A nanobody against a bacterial phosphoesterase

The surface this nanobody covers on its target, a bacterial phosphoesterase, has three parts: a loop with exposed leucine and phenylalanine, a neighboring helix, and strands bearing several arginines. All structures and outcomes here are computed predictions, and none comes from an experiment.

The target sequence is: MHILVVSDSHGNTSNLKEAMLRHPEITRVLHCGDGEADIVALSAAYPSVRFDAVRGNCDLGALFPLRRLLRIAGRRIFMTHGHSYGTKYGVELLLERGRKDRADVVLFGHTHRRLIERQDGILLVNPGSIEGRFPARMATYVVLDLGDGVVTAEGYEL

The starting nanobody is: QVQLQESGGGLVQAGGSLRLSCAASGTIVKNDSSGWYRQAPGKEREFVATIRSSGSTNYADSVKGRFTISRDNAKNTVYLQMNSLKPEDTAVYYCAVLSFSYDDDDDMNLYWGQGTQVTVSS

The predicted pose of the binder on its target:
């Protein structure tokens, strides 16, 4: 099972849509925050796609929760934007939460920096920003592979 | 499972008021938040107001001080009181409800209503 992971779209609905169109077999999208308006637009337009989102620090609407613990394909996936976990100072608070929740995967955003690391048996993923800010910053995202083996992630750029 | 129906839209002169209602029917196991969004022709659907189960509210800057969101949990109904309406408020207004399954946090569902037209004439 493959899952599209995006974050920090900041009103760039077109880039998020492009990422979805590049992976037409993927019907589940996880958004790590700062994209409420984009998820609102795309969920209305693509009812066959399941969107799960959390609230980022720029999401004025506050529709989505601050954090989620998802169970997908037998995996425990903790998702948060990260602004409540001090991620500009490091990822230790996120990893502590992941250990408490026995997460297989921890997803976050906020920093706009793509990261894929494994630590303490936890796959820690930040998809980066799907908004980008060309030429200074490429638009990025991640695809999770929740197959029978170890969970993996692959980074992509638009 | 959850069906949302908006009502209370219509034509109003600038400076006027309208009250929108969003009635939820069907099975609602856990309601985390509700909100109002709007879409003008040729534009993306945009945030107007939200209310969480705690009672906390949030508003778009363009409507602060003019619009008030409220909820009647006994009736499963969310309201939007719109005062001092401007032509720029003209849009289809949509209700949104974020609901969770009783047994599973990963069963979050975002429900949309069909929309109600609000037209503000100058």
């Amino acid at each position: 099972m493959h899952i599209l992971v995006v974050s920090d779209s900041h009103g760039n609905t077109s880039n998020l849509k492009e990422a979805m169109l590049r992976h037409p077999e993927i019907t589940r999208v996880l958004h790590c925050g700062d994209g409420e308006a984009d998820i609102v637009a795309l969920s209305a337009a693509y009812p066959s796609v399941r969107f799960d989102a959390v609230r980022g620090n720029c999401d004025l609407g506050a529709l989505f929760p601050l954090r989620r613990l998802l169970r997908i394909a037998g995996r425990r996936i903790f998702m948060t934007h990260g602004h409540s976990y001090g991620t500009k100072y490091g990822v230790e608070l996120l990893l502590e939460r992941g250990r408490k929740d026995r997460a297989d995967v921890v997803l976050f955003g906020h920093t706009h920096r793509r990261l894929i690391e494994r630590q303490d048996g936890i796959l820690l993923v930040n998809p980066g920003s799907i908004e980008g800010r060309f030429p200074a910053r490429m638009a990025t995202y991640v695809v999770l592979d929740l197959g029978d083996g170890v969970v993996t992630a692959e980074g992509y750029e638009l | 499972q959850v069906q949302l129906q908006e009502s209370g839209g219509g034509l109003v002169q600038a400076g006027g008021s309208l009250r929108l209602s969003c009635a939820a029917s069907g099975t609602i196991v856990k309601n985390d938040s509700s909100g109002w969004y709007r879409q003008a022709p040729g534009k993306e659907r945009e945030f107007v107001a939200t209310i969480r189960s705690s009672g906390s509210t949030n508003y778009a800057d363009s409507v602060k001080g003019r619009f008030t969101i409220s909820r009647d949990n006994a009736k499963n109904t969310v309201y939007l009181q719109m005062n001092s309406l401007k032509p720029e408020d003209t849009a289809v207004y949509y209700c949104a409800v974020l609901s969770f399954s009783y047994d599973d946090d990963d069963d979050m569902n975002l429900y949309w209503g069909q929309g109600t037209q609000v037209t503000v004439s100058s």

Numbering runs sequentially along each chain, with no antibody scheme, and residues belong to the binder unless marked as the target's. Initially, all three binding loops (CDR1, CDR2 and CDR3) meet target Leu63, framework residues cover the helix, and CDR3 also reaches the strands. Each variant is made from the template, meaning the best design so far.

1. What happens with Met108Leu, which changes a CDR3 residue lying against target Arg68? The variant scores far above the starting design and becomes the template. Leu108 touches target Pro65 as well as Arg68, and its backbone hydrogen-bonds to target Arg50, while Arg52 gains a bond to the backbone of target Leu63. A branched, less flexible hydrophobic side chain probably seats the loop better.

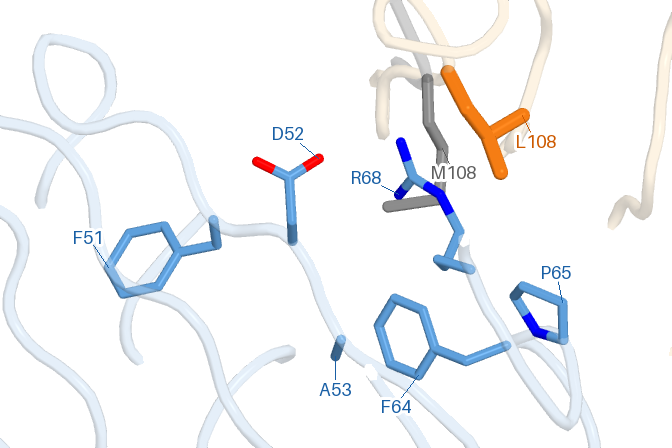
Met108Leu is shown with the old side chain gray, the new one orange, and target residues, including Phe64, Pro65 and Arg68, blue. Throughout, dashed lines are the polar contacts of just the one model drawn; the description keeps to bonds found in a majority of the models.

2. How do Ser34Ala, Phe100Ile and Asp107Asn fare together? Ser34 in CDR1 grazes target Leu63; in CDR3, Phe100 has no lasting contact and Asp107 forms a salt bridge with target Arg50. The variant ranks about level with the template, which stays. Asn107 trades the bridge for contact with target Leu70 and a hydrogen bond to the backbone of target Arg71, and Leu108's backbone bond moves from target Arg50 to Arg68. Gains and losses may cancel.

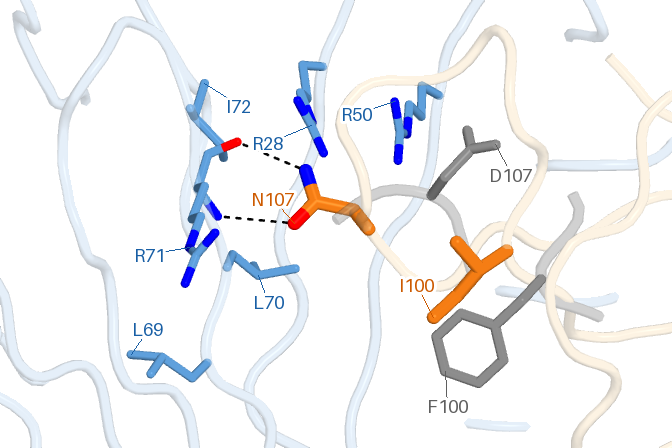
Asp107Asn and Phe100Ile appear with target Arg50, Leu70 and Arg71.

3. Does length matter where Asp106 in CDR3 rests against target Arg71? Asp106Glu leaves the score essentially unchanged and is not kept. Glutamate adds a salt bridge to that arginine, but the pairing may only just repay the cost of shedding water and ordering a longer side chain.

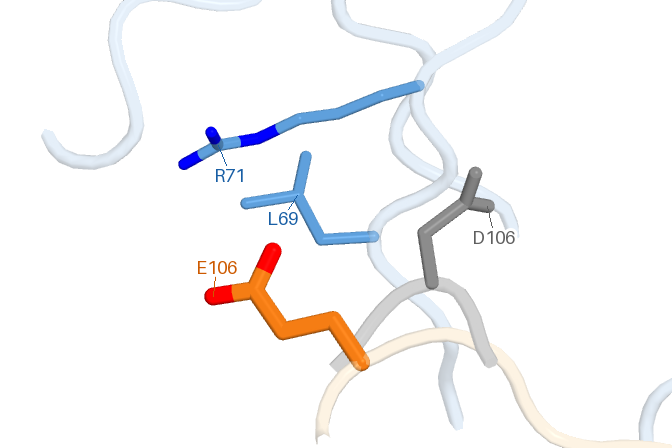
Asp106Glu is drawn with target Leu69 and Arg71, the old binder overlaid on the new pose.

4. What comes of combining Asp105Leu, Asp107Asn and Asn109Gln in CDR3? Asp105 has no stable partner, Asp107 pairs with target Arg50, and Asn109 only brushes it. The combination is predicted to strengthen binding and becomes the template. Asn107 again meets target Leu70 and Arg71, Gln109 lies against target Arg50, and Asp104 takes over the salt bridge. Leu108 loses its packing but adds a backbone bond to target Arg68. The loop seems to find a better arrangement, though no single mutation can be credited.

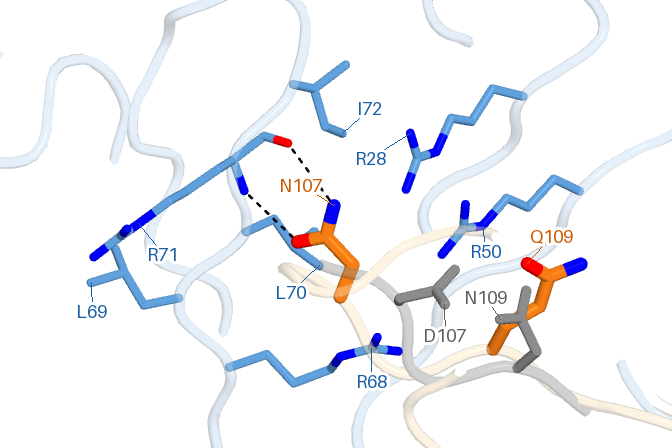
Asp107Asn and Asn109Gln are shown with target Arg50, Arg68, Leu70 and Arg71.

5. How does CDR3 respond to Ala96Leu, Asp104Leu and Leu108Met? Ala96 scarcely reaches target Leu63, Asp104 pairs with target Arg50, and Leu108's backbone bonds to target Arg50 and Arg68. This variant ranks far worse. Leu96 presses on target Leu63 and Met108 on target Asp52, Phe64 and Arg68, but the salt bridge and both backbone bonds disappear, as does Tyr37's hydrogen bond to target Glu36. New packing apparently cannot replace these polar links, although the blame cannot be divided among the mutations.

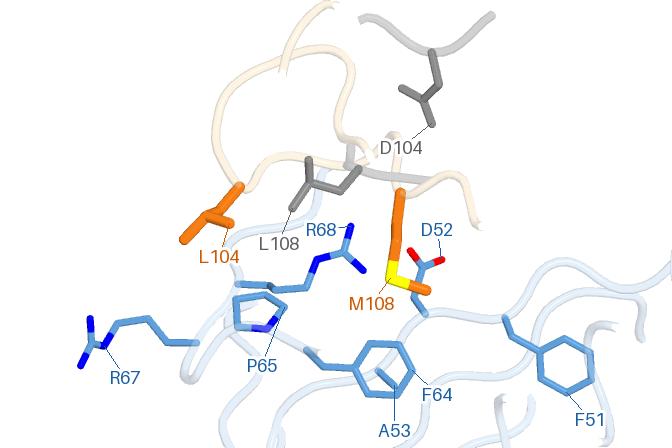
Leu108Met and Asp104Leu appear with target Asp52, Phe64 and Arg68.

6. Ser33 in CDR1 touches target Leu63 and hydrogen-bonds to its backbone, so what does Ser33Asn do? It is expected to give a much weaker binder. Asparagine keeps both interactions, and Glu44 gains a bond to target Thr13, so the contacts do not explain the drop. Perhaps the larger amide fits only with strain.

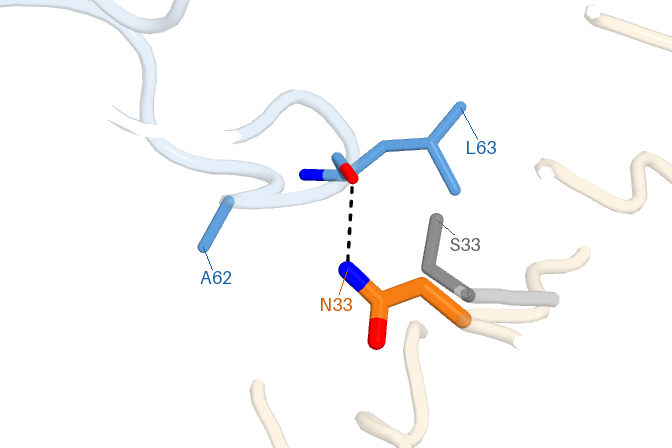
Ser33Asn is shown beside target Ala62 and Leu63.

7. What if Asp106Ser puts a small, neutral residue where aspartate leans on target Arg71? The variant scores below the template. Serine hardly reaches the arginine, Asp104 loses its salt bridge to target Arg50, and Asn107 leaves target Leu70. Position 106 may help hold its neighbors in place.

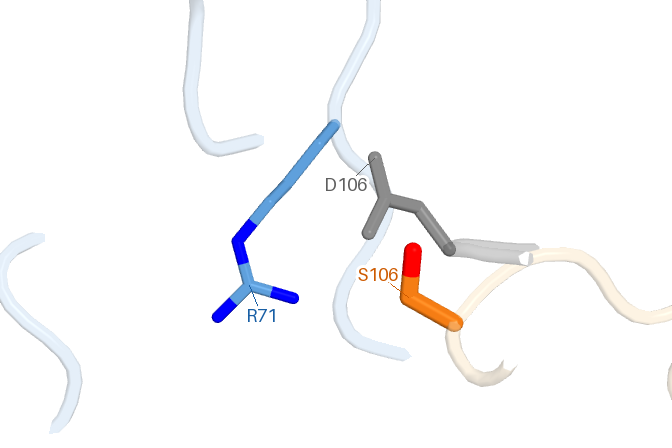
Asp106Ser is drawn with target Arg71.

8. What follows from Arg52Leu, Asp106Asn and Leu110Met together? Arg52 in CDR2 bonds to the backbone of target Ala62 and Leu63, close to the like charge of target Arg55; in CDR3, Asp106 touches target Arg71 and Leu110 touches target Phe64. The variant is far inferior by the score. Its placement on the target is too uncertain to describe new contacts or single out a cause.

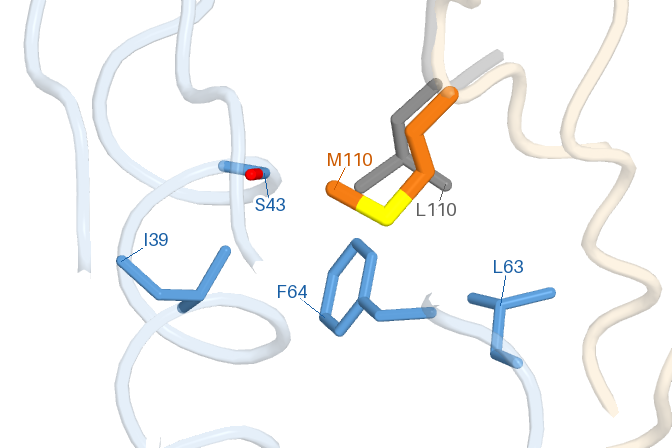
Leu110Met appears with target Ile39, Ser43, Leu63 and Phe64.

9. Leu108 holds target Arg50 and Arg68 through its backbone, so how does Leu108Gln fare? It ranks worse than the template. Both hydrogen bonds survive, leaving no explanation in the contacts. Leucine's nonpolar shape may support the loop in a way that glutamine does not.

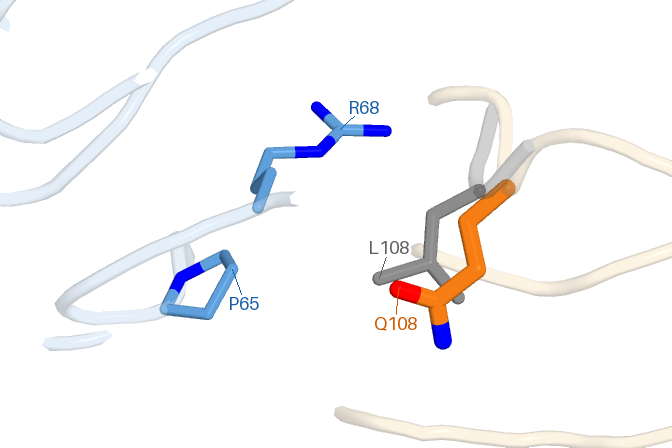
Leu108Gln is shown with target Pro65 and Arg68.

10. What does Gly35Asn do at a CDR1 position that only skims target Leu63? It is predicted to weaken binding greatly. Asn35 meets that leucine and bonds to the backbone of target Ala62, but the nanobody shifts. Ser33's bond moves from target Leu63 to Ala62, Thr50 leaves target Leu63, and Arg52 loses its bond to target Ala62. Glycine probably leaves room that the target loop needs.

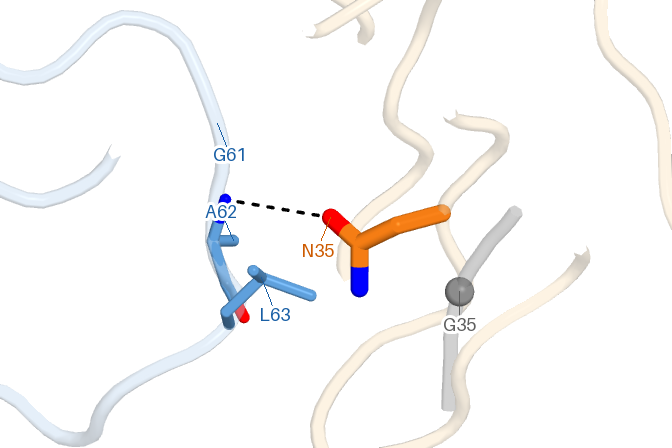
Gly35Asn is drawn beside target Gly61, Ala62 and Leu63.

11. What happens when Asp104Leu alone replaces the salt-bridge partner of target Arg50? The variant is inferior by the score. Leu104 finds no lasting contact and Asn107 loses its bond to target Arg71, although Leu108 regains some packing. The charge pair likely anchors this stretch of CDR3.

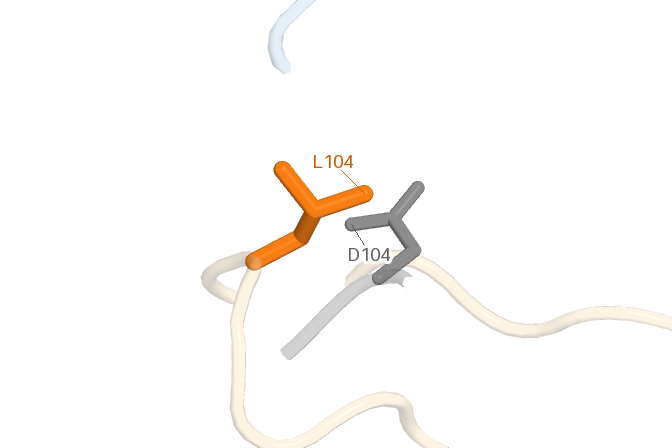
Asp104Leu is shown with the old binder overlaid on the new pose and no target residue near enough to draw.

12. How does an aromatic ring, introduced by Asp106Tyr, compare with aspartate against target Arg71? The two score about the same, and the template stands. Tyrosine also lies against the arginine. Since aspartate, glutamate and tyrosine all serve while serine falls short, reaching this residue seems to matter more than charge.

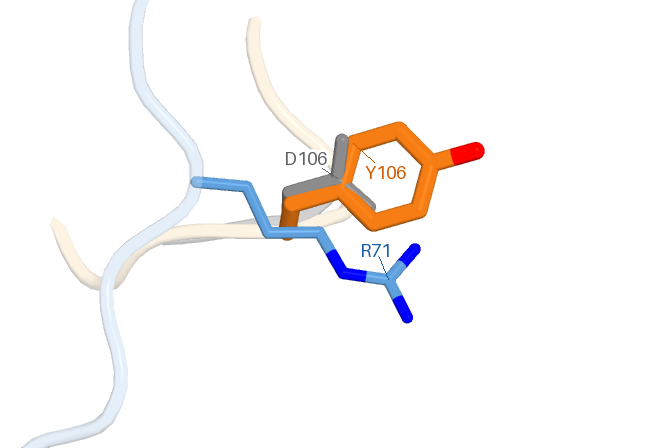
Asp106Tyr appears beside target Arg71.

13. Leu98 in CDR3 sits against target Phe64; what does its isomer do in Leu98Ile? The variant scores far below the template. Ile98 touches both target Leu63 and Phe64, so no lost contact accounts for this. Branching nearer the backbone may fit poorly in a snug hydrophobic site.

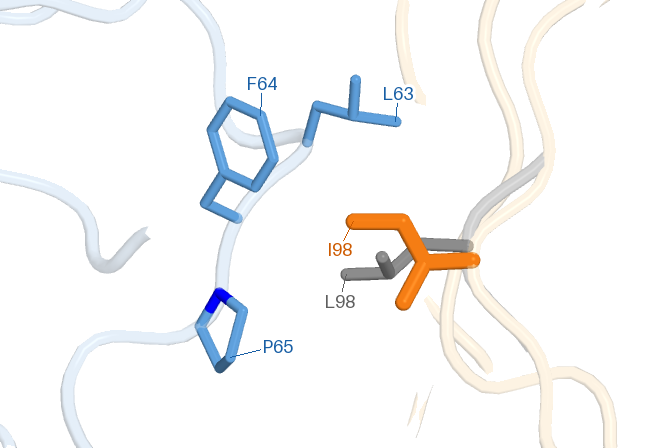
Leu98Ile is shown with target Leu63, Phe64 and Pro65.

14. What about Leu110Phe, which enlarges the other CDR3 leucine on target Phe64? A much weaker binder is expected. The ring reaches target Val40, Ser43, Leu63 and Phe64, and the framework touches more of the helix. However, Trp112 loses its hydrogen bond to target Ser43, and Leu108 its bond to target Arg50. The added bulk plausibly pushes these partners out of alignment.

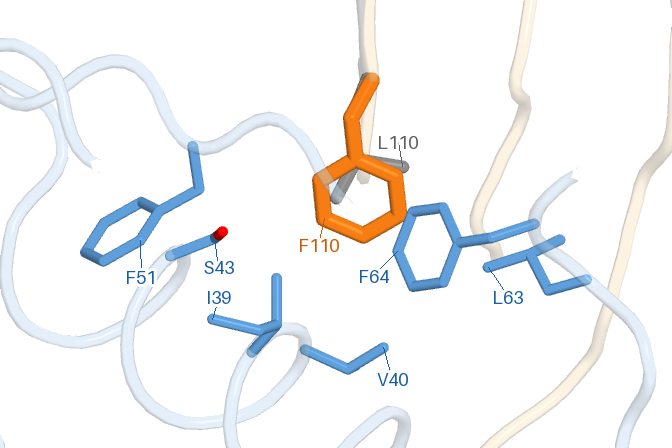
Leu110Phe is drawn among target Val40, Ser43, Leu63 and Phe64.

15. With Leu108's backbone bonded to target Arg50 and Arg68, what does the negative charge of Leu108Glu bring? It is predicted to weaken binding. Both bonds persist and Asn107's backbone adds one to target Arg50, yet glutamate forms no salt bridge. As with glutamine, the contacts leave the loss unexplained, and a preference for leucine's shape and hydrophobicity is the likely reading.

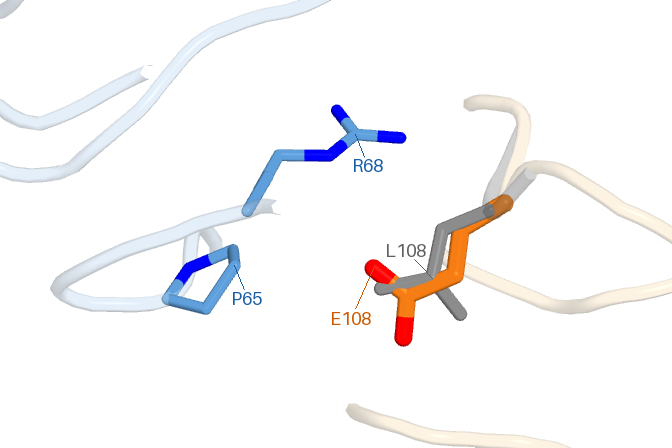
Leu108Glu appears with target Pro65 and Arg68.

16. Gln109 in CDR3 rests on target Arg50, so where does Gln109Tyr rank? It ranks worse. Tyrosine keeps the contact and hydrogen-bonds to the arginine, but Asp104 loses its close packing there and Asn107 comes away from target Leu70. The ring may gain its bond at its neighbors' expense.

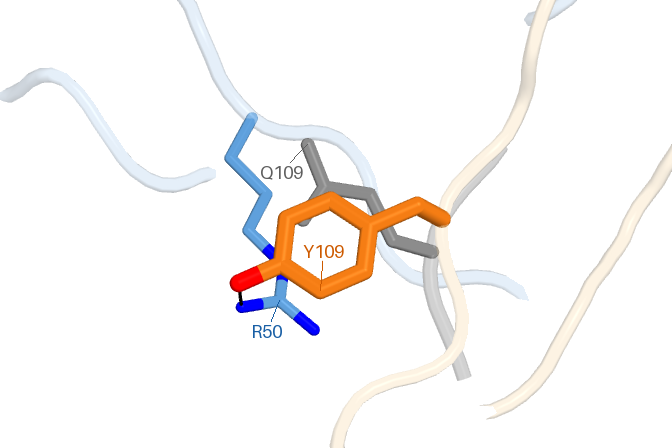
Gln109Tyr is shown beside target Arg50.

17. What is the effect of Arg52Thr, given that Arg52 bonds to the backbone of target Ala62 and Leu63 while lying near target Arg55? The score hardly moves, and the template keeps arginine. Threonine just brushes target Ala62. Relief from charge repulsion may offset the lost hydrogen bonds.

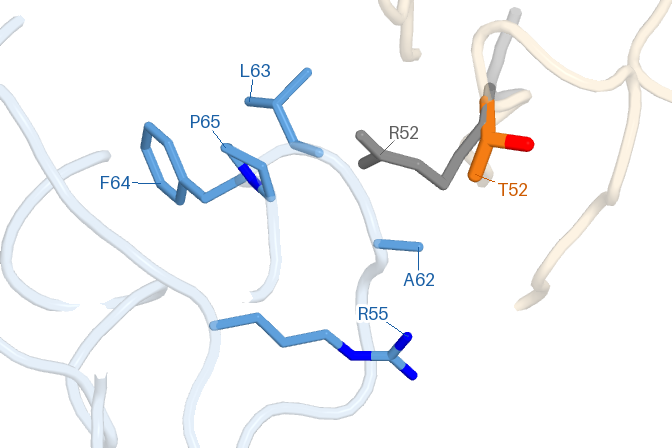
Arg52Thr is drawn with target Arg55, Ala62 and Leu63.

18. What does Asn31Ile change at a CDR1 position with no consistent target contact? The variant is superior by the score and becomes the template. Ile31 has no stable partner either, but Arg52 no longer lies close to target Arg55. An indirect effect on loop shape is possible, though direct contacts cannot explain the gain.

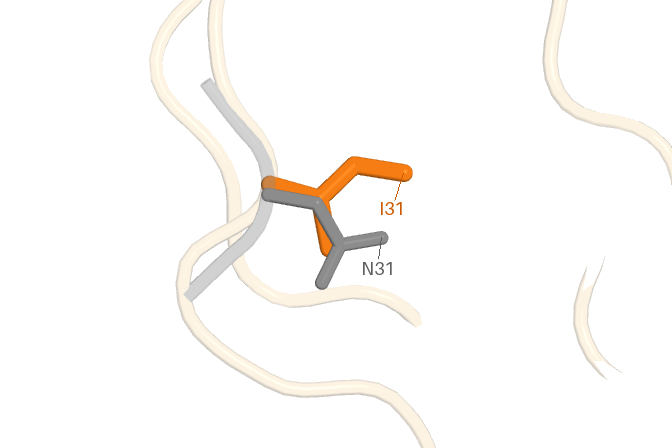
Asn31Ile is shown with no target residue close enough to draw.

The best design overall carries Asn31Ile, Asp105Leu, Asp107Asn, Met108Leu and Asn109Gln. It ranks far better than the starting nanobody, and its interface is predicted with confidence.

Its sequence is: QVQLQESGGGLVQAGGSLRLSCAASGTIVKIDSSGWYRQAPGKEREFVATIRSSGSTNYADSVKGRFTISRDNAKNTVYLQMNSLKPEDTAVYYCAVLSFSYDDLDNLQLYWGQGTQVTVSS

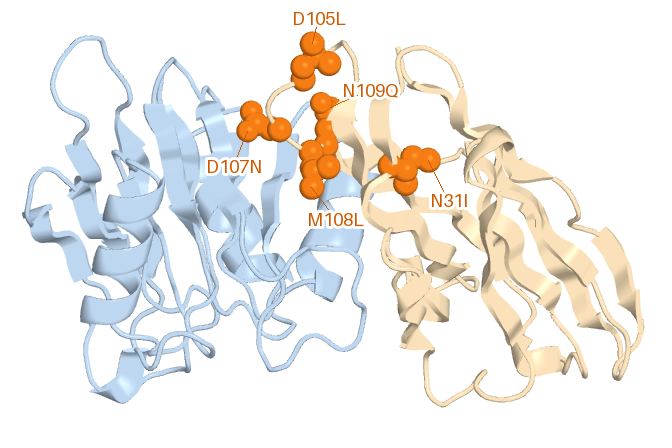
The whole final complex shows the target in pale blue, the binder in pale orange, and side chains that differ from the start as orange spheres.

What, then, does this target want from a binder? The predictions favor a close fit around target Leu63 and Phe64: a small hydrogen-bonding serine at binder position 33, glycine at 35, and leucines at 98 and 110. Phe47, Thr50 and Ala96 also line that loop, while Tyr37, Arg45 and Trp112 cover the helix around target Val40, though none of these is tested alone.

Along the strands, the predictions favor aspartate at 104 to pair with target Arg50, leucine at 108, and glutamine over tyrosine at 109. Leu105 and Asn107 are supported only as part of a group. Position 106 appears to need enough reach to meet target Arg71, position 52 accepts arginine or threonine, and isoleucine is preferred to asparagine at 31.

The changes to avoid are extra bulk or altered branching around the target's hydrophobic loop, polar side chains or methionine at 108, and loss of the acid at 104. Several poorly ranked variants add contacts, so the predictions seem to favor a new contact only when the surrounding fit is preserved.